The binder covered a mostly helical surface of its target, a DsrE family protein from Candidatus Sysuiplasma superficiale. Alanines, methionines, a leucine and aromatic rings lay there alongside polar residues and a loop of lysines and glycines. The binder was a nanobody of 112 residues, numbered here sequentially rather than by an antibody convention. All structures and binding outcomes were computational estimates, and none was measured.

Target sequence: MMCLADVEGKKLLIVMTTGPEDPEKTYAPFYTAALSAAMEVDTSMYFLMHAPKLLKNGSAEQVKLKKGGTLKQFINMALEGGVKFYACEESLRSLCEIDPADVIEGVKIVGSSTLADLALEADSVLSF

Starting nanobody, the first working design: EVQLVESGGGLVQAGGSLRLSCVASGISFYYRAMAWYRQPPGNERDWVATILGDVITYADSVKGRFTVSRDNAKNTLYLQMNSLEPEDTATYYCWDFGNDIWGQGTLVTVSS

The first variant had glutamate in place of Leu52, a CDR2 residue that rested against the target's Ala34, Leu35, Ala38 and Met77. The predicted verdict was a large loss. No reliable bound arrangement emerged, probably because burying a carboxylate among nonpolar side chains strips away its water with nothing in return.

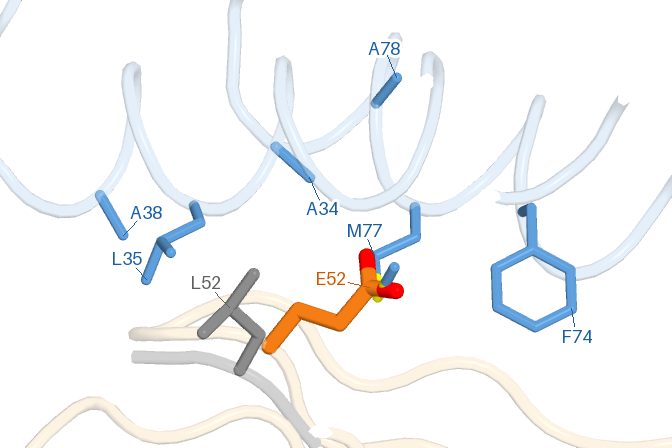
Glutamate (orange) in place of Leu52 (gray), overlaid on the earlier pose, with target residues including Leu35 and Met77 in blue. Throughout, dashed lines are the polar contacts of just the one model drawn; only those that persist from model to model count as bonds in the text.

Next came lysine in place of Leu52, with threonine in place of the binder's Tyr31, which had touched target Met39. With both introduced, predicted binding was greatly weakened. The complex could not be modelled with confidence. A charge in the nonpolar patch was again the likely cause, although the threonine may have contributed.

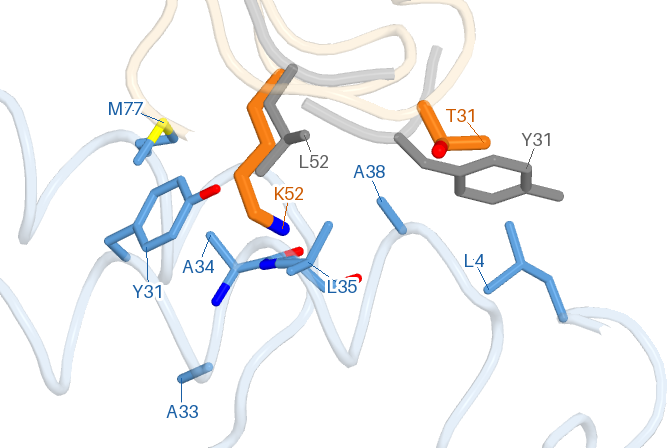
Lysine in place of Leu52 and threonine in place of Tyr31, overlaid on the earlier pose near target Leu35, Ala38 and Met77.

Another variant combined valine in place of Tyr31, alanine in place of Leu52 and leucine in place of Phe97, whose CDR3 ring had lain against target Tyr31 and Phe74. It was expected to bind on par with the working design and was not kept. Val31 made no lasting contact and Ala52 only grazed the target, but Leu97 retained both partners and binder Thr50 settled against target Met77, perhaps compensating.

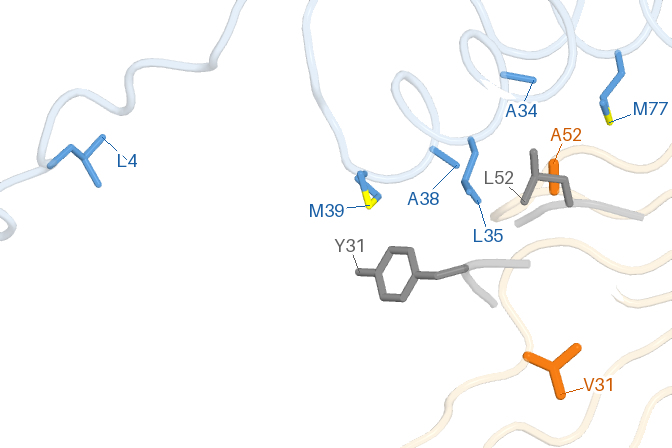
Alanine in place of Leu52 and valine in place of Tyr31, near target Ala38, Met39 and Met77.

Lysine in place of Thr50 was tried with alanine in place of Val55 and isoleucine in place of Phe97. Thr50 had brushed target Gln73 and Met77, while Val55 had met target Glu80 and Gly81. The set was computed to be strongly unfavorable for binding. No dependable pose remained. A long, charged side chain may have crowded the interface, but the substitutions were not separated.

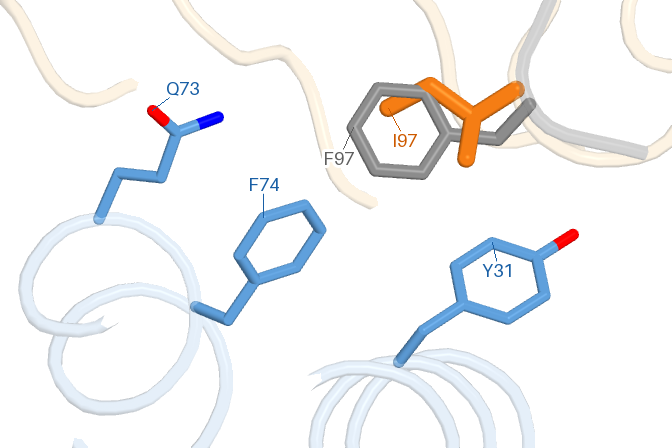
Isoleucine in place of Phe97, overlaid on the earlier pose beside target Tyr31, Gln73 and Phe74.

Lysine in place of Val55 changed only the residue lying against target Glu80 and Gly81. It severely compromised predicted affinity. The binder's placement became uncertain, suggesting that any attraction to the glutamate failed to offset bringing a charge near the nonpolar patch.

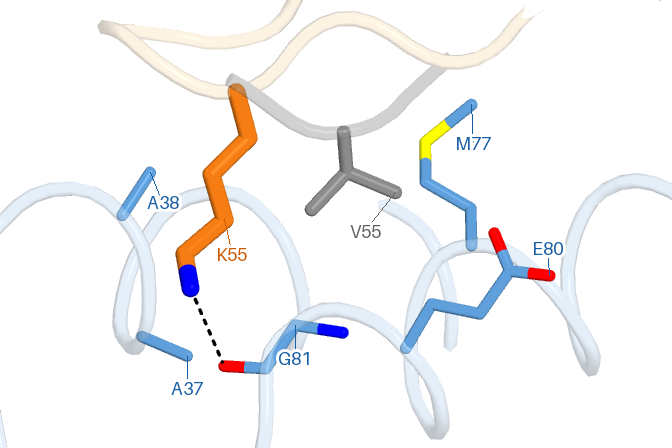
Lysine in place of Val55, near target Met77, Glu80 and Gly81.

Binding was then evaluated for valine in place of Thr57, which had contacted target Asn76 and Glu80. The substitution was predicted to help, and it entered the working design. Val57 lay against target Asn76 and Met77, binder Trp47 and Thr50 gained hydrogen bonds to target Gln73, and Thr50 also closed onto Met77. Valine has nearly the shape of threonine, with a methyl for the hydroxyl, and that probably suited the methionine better.

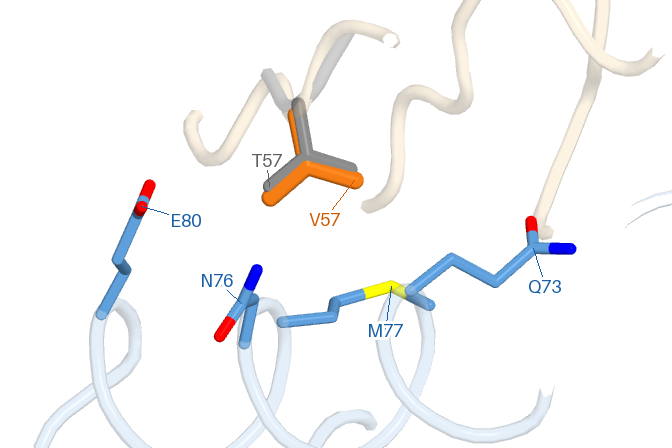
Valine in place of Thr57, among target Gln73, Asn76, Met77 and Glu80.

Isoleucine in place of Val55 enlarged a side chain that now touched target Met77 and Glu80. The computed verdict was neutral, so valine stayed. Isoleucine also reached target Ala38 and Gly81, while binder Tyr37 lost target Lys67. A wider reach at one position evidently did not ensure a better interface overall.

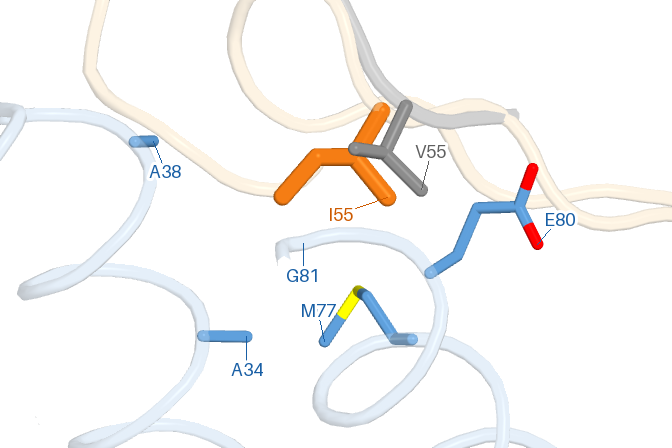
Isoleucine in place of Val55, near target Ala38, Met77, Glu80 and Gly81.

The next variant had glycine in place of Leu52, alanine in place of Val55 and leucine in place of Phe97. The first two residues had shared target Met77, and Phe97 had touched target Tyr27, Tyr31 and Phe74. When these were introduced, modelled binding fell sharply. No trustworthy pose was found, plausibly because trimming neighboring side chains together removed too much nonpolar surface.

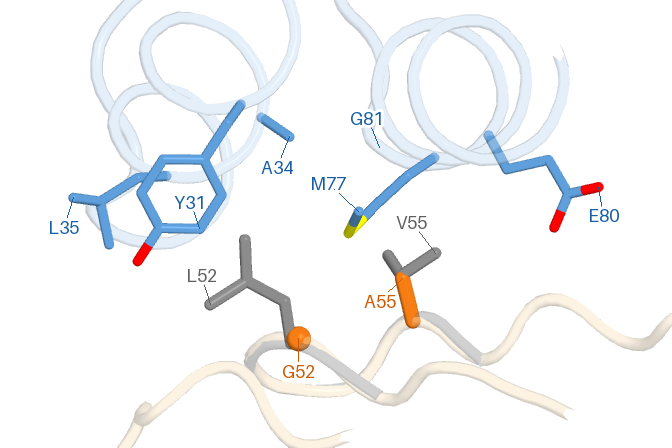
Glycine in place of Leu52 and alanine in place of Val55, overlaid on the earlier pose near target Leu35, Met77 and Glu80.

Valine in place of Tyr30 accompanied asparagine in place of Val57. Tyr30 had skimmed target Ala38, and Val57 had rested on target Asn76 and Met77. This variant was expected to bind more weakly than the working design. Val30 had no stable partner. Asn57 hydrogen-bonded to target Glu80 and the Met77 backbone, and binder Tyr37 to target Gln73, but binder Trp47 and Thr50 lost their bonds to Gln73. The new polar contacts may not have repaid those they displaced.

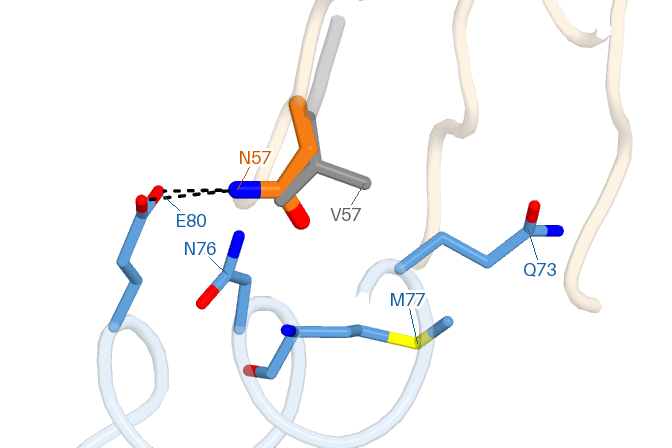
Asparagine in place of Val57, among target Gln73, Asn76, Met77 and Glu80.

Leucine in place of Ile56 altered a residue in only glancing contact with target Glu80. It was unfavorable for predicted binding. The leucine made the same faint contact, but binder Thr50 lost its hydrogen bond to target Gln73, so the different branching may have acted indirectly through the shape of CDR2.

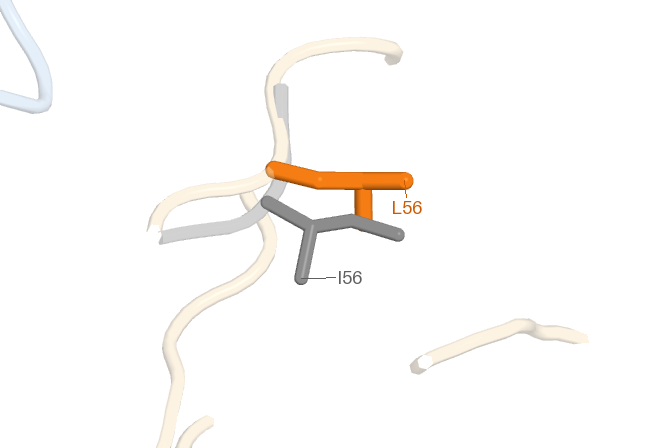
Leucine in place of Ile56, with no target residue close enough to draw.

Leucine in place of Ile56 then returned with histidine in place of Tyr31 and isoleucine in place of Phe97. The tyrosine had covered target Leu35 and Met39, and the phenylalanine the target's aromatic cluster. The combination reduced computed affinity. His31 made only light contacts, Leu56 made none that lasted, and Ile97 kept target Tyr31 and Phe74 but lost Tyr27. Looser packing was a possible cause, though Leu56 had already been a liability alone.

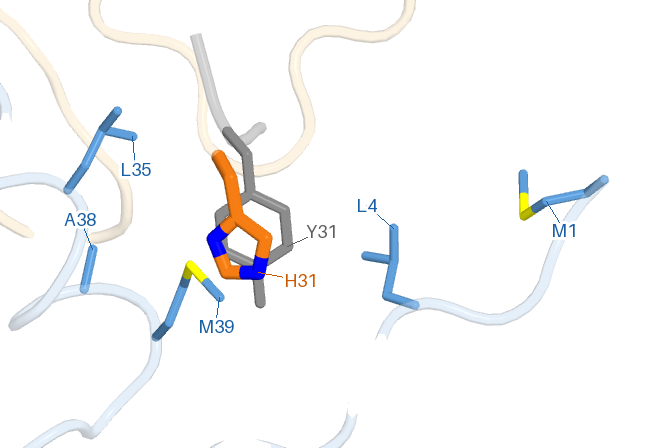
Histidine in place of the binder's Tyr31, near target Leu4, Leu35, Ala38 and Met39.

Threonine in place of Leu52 was evaluated alone, where the leucine had met target Ala34, Leu35 and Met77. It hurt predicted binding. Thr52 kept the first two partners but fell short of Met77, and binder Trp47 and Thr50 lost their hydrogen bonds to target Gln73. The shorter, more polar side chain probably fitted the patch less well.

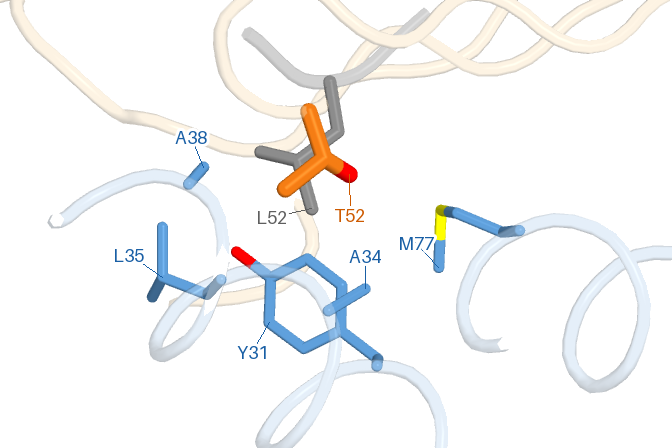
Threonine in place of Leu52, facing target Ala34, Leu35 and Met77.

Isoleucine in place of Tyr31 was paired with serine in place of Phe97, removing one ring from target Leu35 and Met39 and another from target Tyr27, Tyr31 and Phe74. The predicted verdict was a gain, and both were carried forward. Ile31 fitted against target Leu35, Ala38 and Met39, Ser97 hydrogen-bonded to target Tyr31, and binder Arg45 bonded to the backbone of target Lys67. Snugger aliphatic packing, the new bonds, or both could have been responsible.

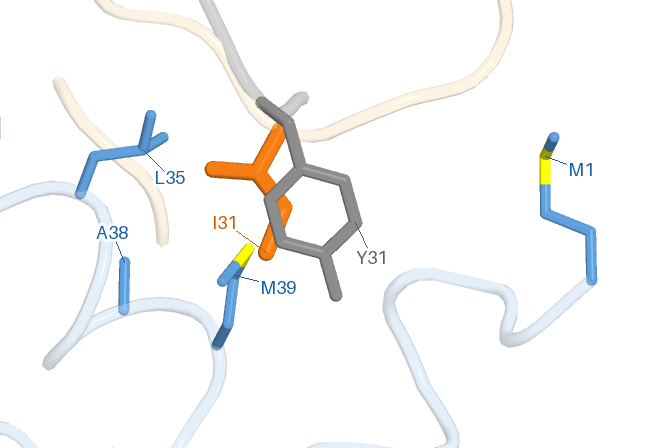
Isoleucine in place of the binder's Tyr31, beside target Leu35, Ala38 and Met39.

Tyrosine in place of Leu52 put a ring where leucine had contacted target Ala34, Leu35, Ala38 and Met77. Once it was introduced, computed binding was much weaker. Tyr52 formed hydrogen bonds to the target backbone at Met77 and Gly81, but binder Ile31 lost target Leu35 and binder Trp47 its bond to target Gln73. The ring was probably too bulky to fit without disturbing its neighbors.

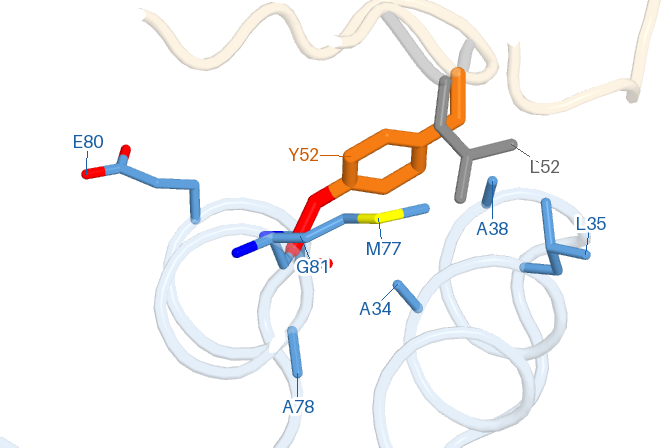
Tyrosine in place of Leu52, near target Ala34, Leu35, Met77 and Gly81.

A further variant had arginine in place of Asp54, isoleucine in place of Val55 and glutamate in place of Tyr58. Of the old residues only Val55 had a steady partner, target Glu80. The variant was expected to bind more strongly and became the working design. Arg54 formed a salt bridge with target Glu40, Ile55 spread across target Ala34, Met77, Glu80 and Gly81, and Glu58 found no regular contact. Since Ile55 alone had been neutral earlier, the charge reversal at position 54 was a plausible, though unisolated, explanation.

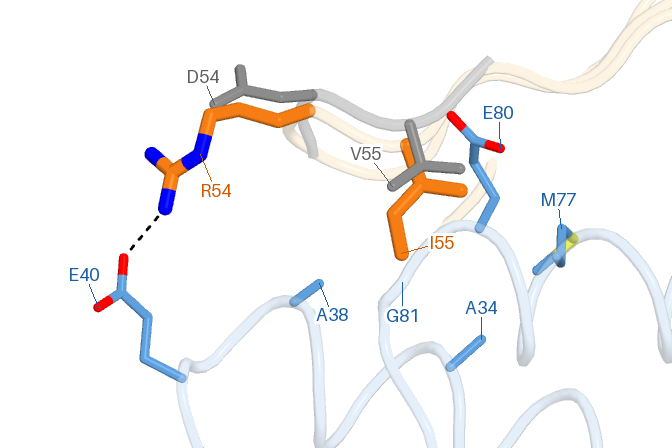
Isoleucine in place of Val55 and arginine in place of Asp54, near target Glu40, Met77 and Glu80.

Tyrosine in place of Phe29 and glutamine in place of Met34, neither at a steady contact, came with tyrosine in place of Ser97, which had hydrogen-bonded to target Tyr31. Together they were favorable for modelled binding, and all were kept. Tyr97 lay against target Tyr31, Lys67 and Phe74, while the other two remained unengaged. The backbone of binder Ala33 now bonded to target Tyr31, and binder Arg54 to the target backbone at Ala37 and Gly81. The ring's broader packing was a likely contributor, although indirect effects from CDR1 could not be excluded.

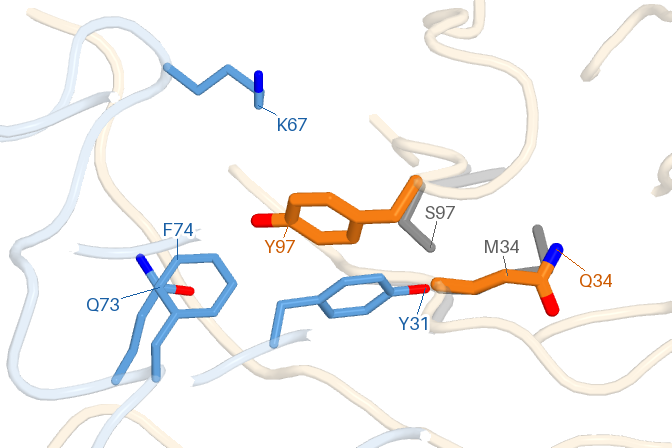
Tyrosine in place of Ser97 and glutamine in place of Met34, with target Tyr31, Lys67, Gln73 and Phe74.

Leucine in place of Ala33 was combined with arginine in place of Thr50. The alanine had sat against target Tyr31 and the threonine against target Met77. The pair heavily compromised predicted affinity. Leu33 reached target Tyr31, Phe74 and Met77 but lost the backbone hydrogen bond, and Arg50 bonded to target Gln73. Meanwhile binder Tyr37 and Arg45 let go of target Gly68 and Lys67, respectively. The larger side chains may have propped the framework away from that loop.

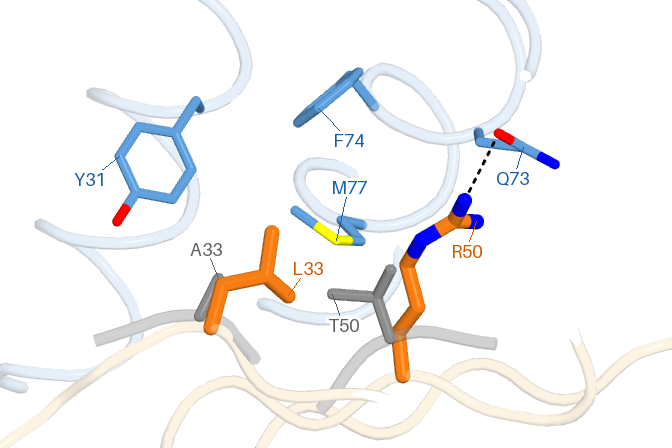
Leucine in place of Ala33 and arginine in place of Thr50, near target Tyr31, Gln73, Phe74 and Met77.

The best design overall was the one that introduced Tyr97. It also differed from the start by Tyr29, Ile31, Gln34, Arg54, Ile55, Val57 and Glu58. Its interface was modelled confidently, and its predicted binding was far better than that of the starting nanobody.

Final sequence: EVQLVESGGGLVQAGGSLRLSCVASGISYYIRAQAWYRQPPGNERDWVATILGRIIVEADSVKGRFTVSRDNAKNTLYLQMNSLEPEDTATYYCWDYGNDIWGQGTLVTVSS

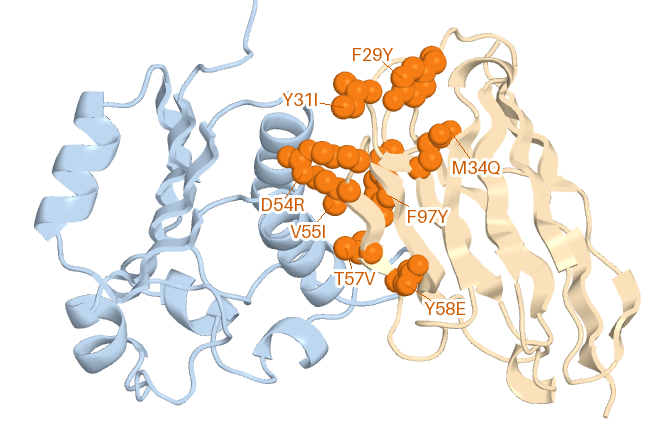
The whole final complex, with the target pale blue, the binder pale orange and side chains that differ from the start as orange spheres.

The predictions favored medium-sized aliphatic side chains over the target patch of Ala34, Leu35, Ala38, Met39 and Met77. The clearest cases were binder Leu52 and Val57, joined in the best design by Ile31 and Ile55. Improved combinations also placed arginine at binder position 54, opposite target Glu40, and tyrosine at 97, against target Tyr31, Lys67 and Phe74, though a ring there was not indispensable. Small residues at binder positions 33 and 50 appeared to allow a close approach. The framework carried the rest, with Tyr37, Arg45, Asp46 and Trp102 joining CDR3 Trp95 on the target's Lys67 to Gly69 loop, and binder Trp47 meeting target Gln73.

The predictions argued against charge, threonine or a bulky tyrosine at binder position 52, lysine at 55 and leucine at 56. Less directly, they disfavored asparagine at 57, shrinking 52 and 55 together, and enlarging 33 and 50 together. Added hydrogen bonds seemed worthwhile only when the surrounding fit was largely preserved.